Exploring a minibinder's interface with TnpV

Our target was the transposon-encoded protein TnpV from Bacillota, or possibly one domain of it: MIFHSKQKVNGAPAWEVDTDTQTVRHRNPKTGETERYVFHTDQIRYYLHHIEDKRPDLLQEIVNKGEIYKHLDELDTKVTDAVNRQTDLLMQSSRDYQVAVESGNLNAVGSIGNLLRMQAQRAVYDTMIYLWRDE

We started from this 65-residue minibinder: QKLSPWELARLFLRFLFAMAGGDDFSEFLARLFDKDYNTKSDEREFRWYLKNFLKLIKRIIEKEK

This is the structural model for those sequences.
């Protein structure tokens, strides 16, 4: 679904987000050119589908304020930083991970690290992506 | 210790494939050349992988002494 700002530039919306493609468009009022930003991460895809379902009014408000790019960029960054921090914590407390590191077993470090990162993602997504629980 | 740049690159790619998954990393590389993609989150994730790889390599080098 595409959410359009009320504000327009040259007869077209100044801002829009396509929640199906995770694409933000901004029509620059100074140049008339369209700037296009694609968020490729699964976390922004999940967030956009979730906010569209639970709070489409809020998503529309963010788009109308011209804050949609900043909002998604900040969220994408903050979620990745949180996942990195949470994964580091899981690695510090994981006996299996520490054994793999001490043995110099690159494949084991990689595969256990991946599992720990997936666990971190689930925990972080529950608090930072899946806002507005089913009520 | 004296791993060649090529040996380090090979080890890093193996590490990335194991920890990130090969398909995800390949998709990241393909999108890197598309000017429309927002890659800031990918840069943060990549720095995190590099940090962890360097820790592992440092450990391996120390054990060979």
């Amino acid at each position: 679904m595409i959410f359009h700002s009320k504000q327009k530039v040259n007869g077209a919306p100044a801002w829009e987000v396509d929640t199906d493609t995770q694409t933000v468009r901004h029509r620059n009022p100074k140049t008339g050119e369209t700037e296009r930003y694609v968020f490729h991460t699964d976390q922004i895809r999940y967030y956009l589908h979730h906010i569209e379902d639970k709070r489409p009014d809020l998503l529309q408000e963010i788009v109308n304020k011209g804050e949609i790019y900043k909002h998604l960029d900040e969220l994408d960054t903050k979620v990745t930083d949180a996942v990195n921090r949470q994964t580091d914590l899981l690695m510090q407390s994981s006996r299996d991970y520490q054994v793999a590191v001490e043995s110099g077993n690159l494949n084991a470090v990689g595969s256990i690290g991946n599992l720990l990162r997936m666990q971190a993602q689930r925990a972080v997504y529950d608090t930072m992506i899946y806002l507005w629980r089913d009520e | 210790q004296k791993l060649s740049p090529w040996e380090l690159a090979r080890l890093f790619l193996r590490f990335l494939f194991a920890m990130a998954g090969g398909d995800d990393f390949s998709e990241f590389l393909a999108r890197l050349f598309d000017k429309d993609y927002n890659t800031k989150s990918d840069e943060r994730e990549f720095r995190w992988y590099l940090k962890n790889f360097l820790k592992l390599i440092k450990r391996i080098i120390e054990k060979e002494k």

Every structure and binding outcome here was computed, and none was measured.

The site was mostly helical. The binder's third helix ran along an acidic stretch of the target, including Asp76, Asp81 and Asp88, and laid Trp48 against target Asn84, Thr87, Met91 and Arg117. Farther along, binder Leu56 met the nonpolar target residues Leu106 and Val109. The first helix brought Ala18 and Met19 up to target Gly110, while the second helix and the following loop reached target His40. Each mutant was compared with the best design so far, which we called the parent sequence.

Given Ala18Lys + Asp36Leu, predicted binding dropped sharply. Binder Ala18 had rested on target Gly110, and Asp36, in the loop, had grazed target Arg36 and Val38. The mutant could not be placed reliably on the target, so we had no new contacts to interpret. A charge may have been unwelcome beside the glycine, but either swap could have been responsible.

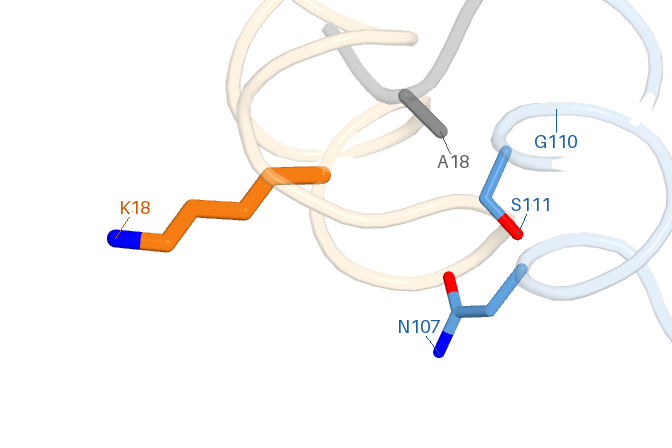
Ala18Lys laid onto the earlier design's pose, with the old side chain in gray, the new one in orange, and target Asn107, Gly110 and Ser111 in blue. In every panel, a dashed line is a polar contact in that particular model; the description keeps to bonds found in a majority of the models.

When we introduced Arg44Ser + Lys63Leu, both in the third helix, we saw tighter predicted binding. Arg44 had formed a salt bridge with target Asp81, whereas the short serine hydrogen-bonded to both Asp81 and Asn84. Lys63 had bonded to the backbone of target Glu102, and leucine settled against Ser103 instead. Close polar contacts may have outweighed losses elsewhere, including binder Glu45's salt bridge to target Arg117, though neither swap was tested alone. This mutant became the parent sequence.

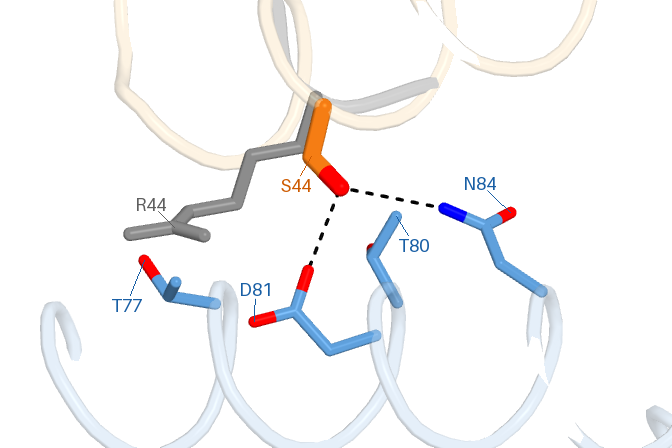
Arg44Ser with target Thr77, Thr80, Asp81 and Asn84.

Applied to this new parent, Glu27Arg + Asp42Glu was predicted to be neutral for binding. Neither original residue had a stable partner. Arg27, in the second helix, formed a salt bridge with target Asp42, while the binder's own Glu42 only brushed target His40 and Thr41. The new charge pair brought no evident benefit here, and we kept the parent.

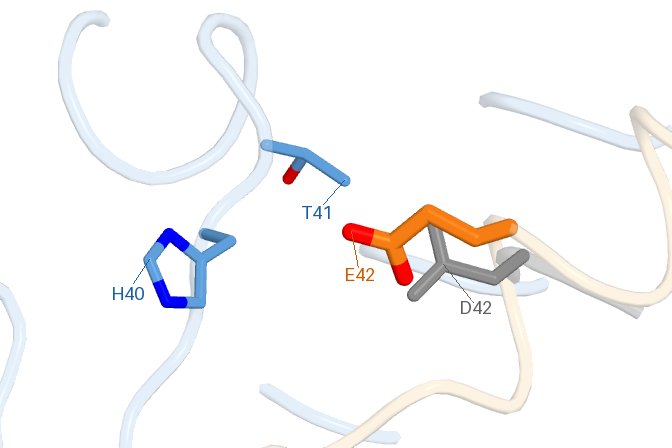
The binder's Asp42Glu swap with target His40 and Thr41.

Modelled binding, given Ser41Ala + Asn52His in the third helix, stayed level. Alanine remained against target Asp76 but lacked the hydroxyl that had bonded to Thr80. Histidine turned Asn52's glancing contacts into a hydrogen bond with target Asp88 and packing against Met91. Gain and loss may have cancelled, or both may have been small, and neither swap was kept.

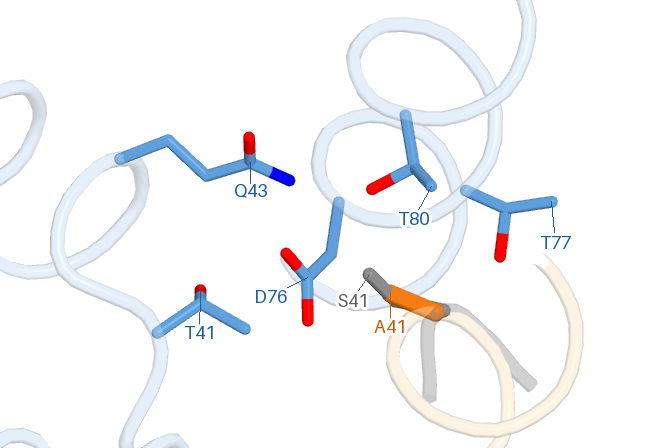
Ser41Ala near target Asp76, Thr77 and Thr80.

When we introduced Ala18Ser + Tyr37Ile, the prediction was steady binding. Serine sat on target Gly110 much as alanine had. In the binder's loop, isoleucine preserved tyrosine's contact with target His40 but let go of Val38. That contact seemed dispensable, and the parent stood.

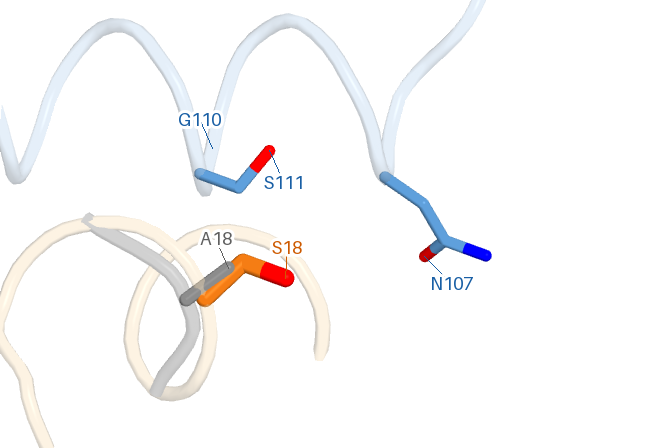
Ala18Ser beside target Asn107, Gly110 and Ser111.

Applied to the parent, Ser44Lys + Trp48Tyr was predicted to be strongly detrimental. Lysine traded serine's hydrogen bonds for a salt bridge with target Asp81, resembling the original arginine. Tyrosine kept tryptophan's hydrogen bonds to target Asn84 and Asp88 but no longer lay against Met91 or Arg117. The smaller ring plausibly covered too little surface, although the lysine could have shared the blame. We discarded both.

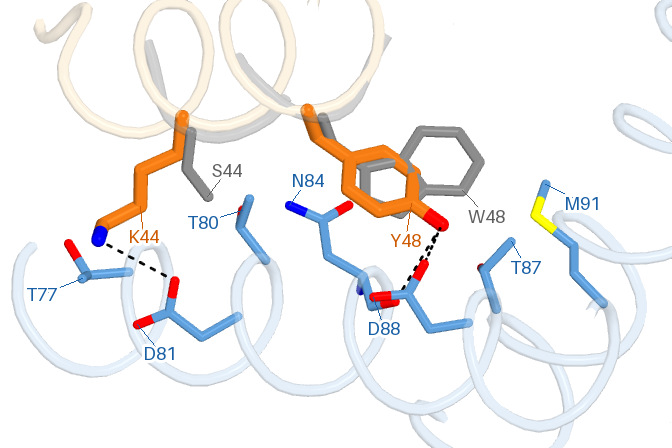
Trp48Tyr and Ser44Lys with target residues including Asp81, Asn84, Asp88 and Met91.

Given Ser41Ala + Arg59Lys, computed binding held level. Alanine touched target Asp76 and Thr80 without the hydrogen bond. Late in the third helix, lysine stayed against target Glu102 but lost arginine's bond to its backbone. Neither bond appeared essential, and the parent was unchanged.

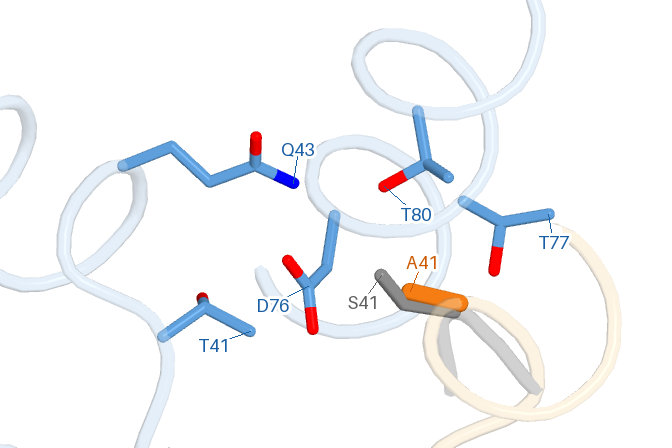
Ser41Ala among target Thr41, Gln43, Asp76, Thr77 and Thr80.

With Ala20Met + Glu27Arg introduced, we saw tighter modelled binding. Arg27 again paired with target Asp42, placing a positive charge where glutamate had offered a negative one. Position 20, in the first helix, only skimmed target Asn114 before and after, and binder Leu11 and Met19 lost some packing. The salt bridge was a tempting explanation, but it had also appeared in a neutral mutant, so the contacts did not fully explain the gain. Both swaps joined the parent sequence.

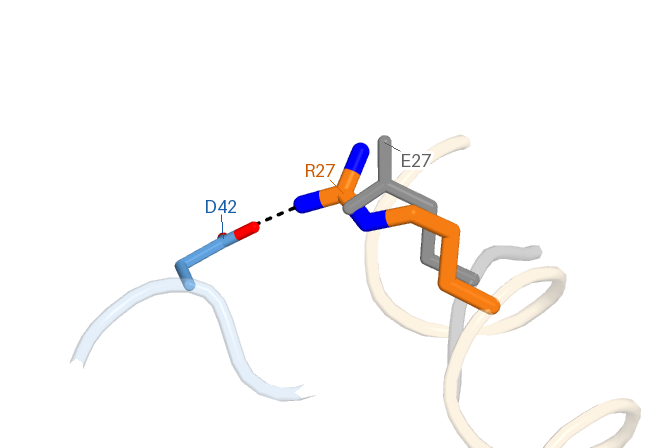
Glu27Arg with target Asp42.

Applied to this updated parent, Lys40Arg + Arg59Lys was predicted to be neutral. Lys40 had hardly reached target Thr77, whereas arginine formed a salt bridge with Asp73. Lys59 shifted from target Glu102 to Val101, and binder Arg27 lost its salt bridge. One charge pair may have replaced another, and we retained neither swap.

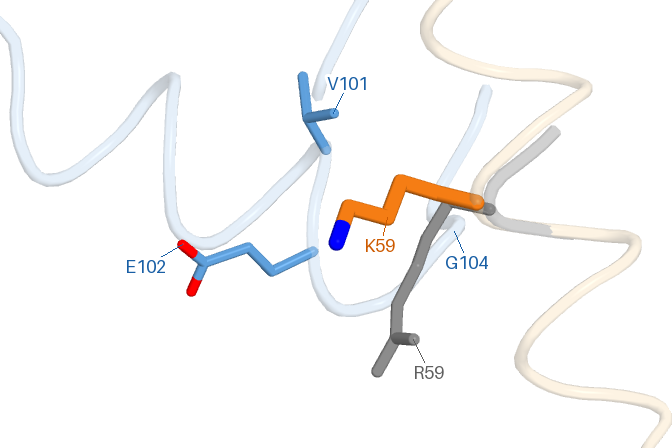
Arg59Lys with target Val101, Glu102 and Gly104.

Predicted binding, given Ala9Arg + Ser41Ala, stayed about the same. Position 9, in the first helix, had no lasting target contact with either side chain. Ala41 gave up hydrogen bonds to target Asp76 and Thr80 while still leaning on Asp76, suggesting that a small residue sufficed there. The parent stayed.

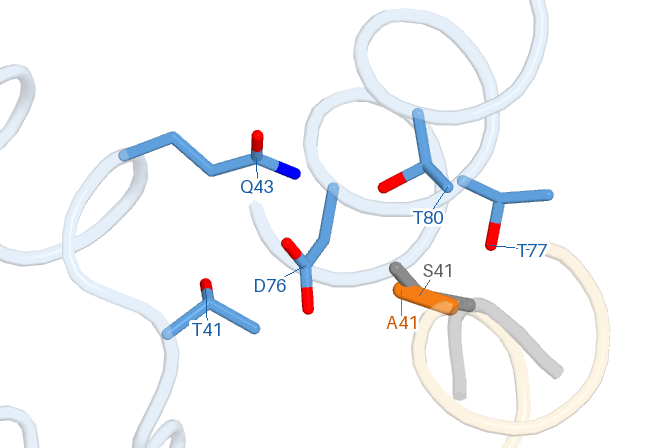
Ser41Ala and its target neighbours, including Asp76 and Thr80.

When we introduced Ala18Lys + Leu56Lys, we saw much looser predicted binding. Leu56 had nestled against target Gly104, Leu106 and Val109, and lysine left that patch for Tyr97 and Val101. Lys18 exchanged packing at target Gly110 for a hydrogen bond to Asn107, and binder Lys51 lost its salt bridge with target Asp88. Charges probably suited these nonpolar surfaces poorly, though we could not separate the two effects. The mutant was set aside.

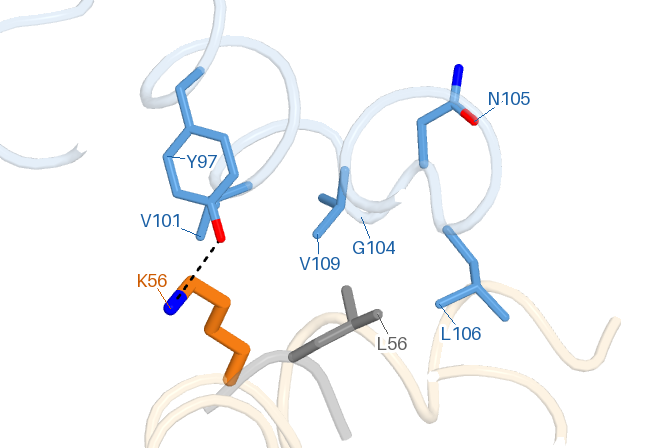
Leu56Lys with target residues including Tyr97, Val101, Leu106 and Val109.

Applied to the parent, Ala18Leu + Lys40Arg was expected to be neutral for binding. Leucine kept alanine's contact with target Gly110 and extended to Leu106 and Asn107, while Arg40 again paired with target Asp73. The added contacts earned neither swap a place, but they suggested that position 18 had room for a larger, uncharged residue.

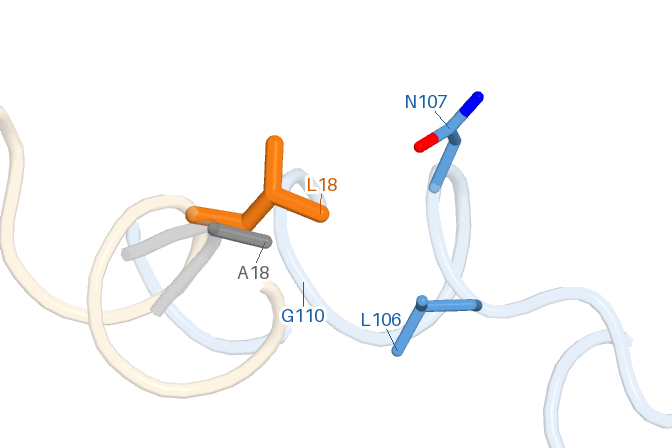
Ala18Leu with target Leu106, Asn107 and Gly110.

Given Ser4Thr + Arg59Lys, modelled binding remained level. Binder position 4, in a loop, engaged the target in neither form. Lys59 replaced arginine's backbone hydrogen bond to target Glu102 with a salt bridge to the same residue, apparently an even exchange. We continued with the same parent.

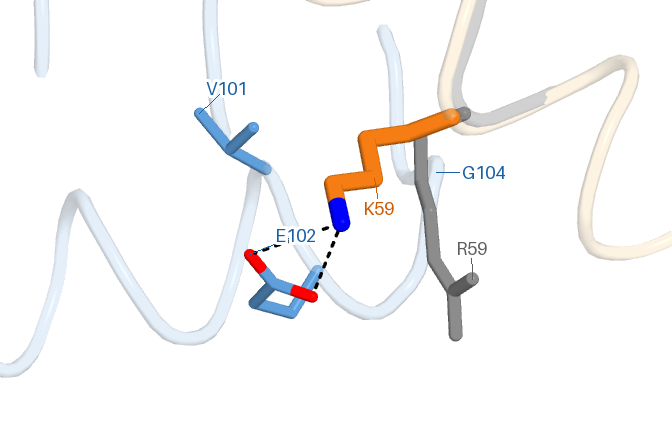
Arg59Lys beside target Val101, Glu102 and Gly104.

Introducing Glu45Ala + Arg59Lys gave steady computed binding. In the third helix, Glu45 had only grazed target Thr80, Asn84 and Arg117, and alanine did likewise, so the charge seemed to contribute little. Lys59 again paired with target Glu102. Neither swap went forward.

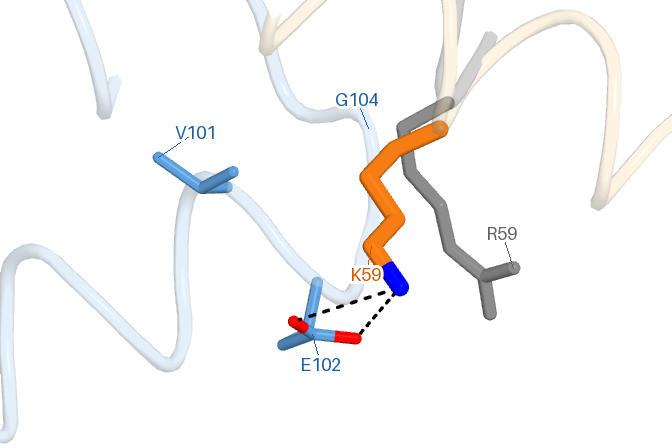
Target Val101, Glu102 and Gly104 around the Arg59Lys swap.

Applied to the parent, Tyr37Leu + Trp48Arg was predicted to be severely detrimental. Tyr37 had hydrogen-bonded to target His40, and Trp48 had spanned the target surface from Asn84 to Arg117. No dependable binding arrangement emerged for the mutant, and we dropped it. Since isoleucine had been tolerated at position 37, suspicion fell on Arg48, which removed a broad ring and could have put a like charge near target Arg117.

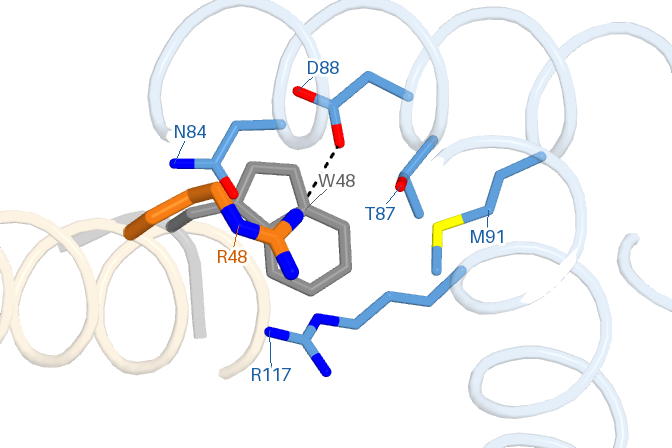
Trp48Arg with target Asn84, Thr87, Asp88, Met91 and Arg117.

Given Ala18Leu + Arg59Lys, predicted binding was essentially unchanged. Leu18 reached target Leu106 as well as Gly110, and Lys59 bridged to target Glu102, while binder Tyr37 lost its hydrogen bond to target His40. Extra nonpolar contact again brought no clear advantage, and the parent stood.

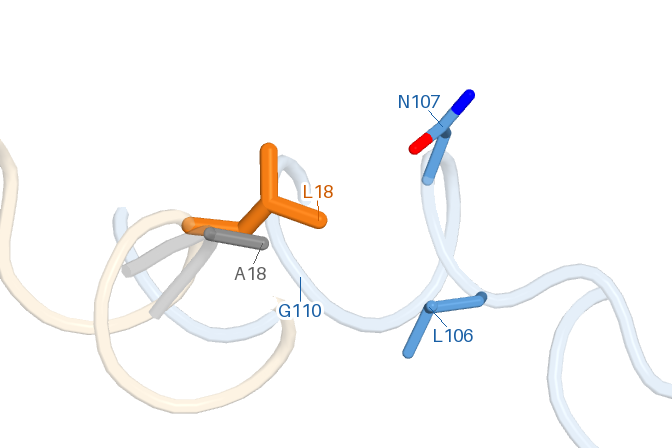
Ala18Leu beside target Leu106, Asn107 and Gly110.

The best design overall carried Ala20Met + Glu27Arg + Arg44Ser + Lys63Leu. It had a confidently modelled interface and was predicted to bind far better than the starting design.

Its sequence was: QKLSPWELARLFLRFLFAMMGGDDFSRFLARLFDKDYNTKSDESEFRWYLKNFLKLIKRIIELEK

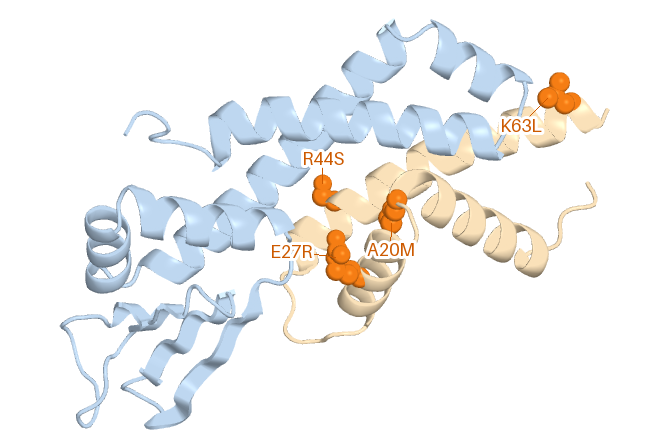
The whole final complex, with the target pale blue, the binder pale orange, and side chains that differ from the start as orange spheres.

So what did this target want from a binder? The predictions favored a third helix with tryptophan at position 48, whose broad ring covered target Met91 and Arg117 while hydrogen-bonding nearby, and leucine at 56 against target Leu106 and Val109. They favored a short, polar serine at 44, facing target Asp81 and Asn84, together with leucine at 63. They also favored arginine at 27, opposite target Asp42, together with methionine at 20. In both cases the evidence supported the pair rather than either member.

Other binder positions were more forgiving. Alanine, serine or leucine served at 18, serine or alanine at 41, and arginine or lysine at 40 and 59, and an added salt bridge was no guarantee of a predicted gain. What the predictions argued against, always in paired swaps, was replacing Trp48 with tyrosine or arginine, or putting lysine at 18 or 56, where the target offered a largely nonpolar surface.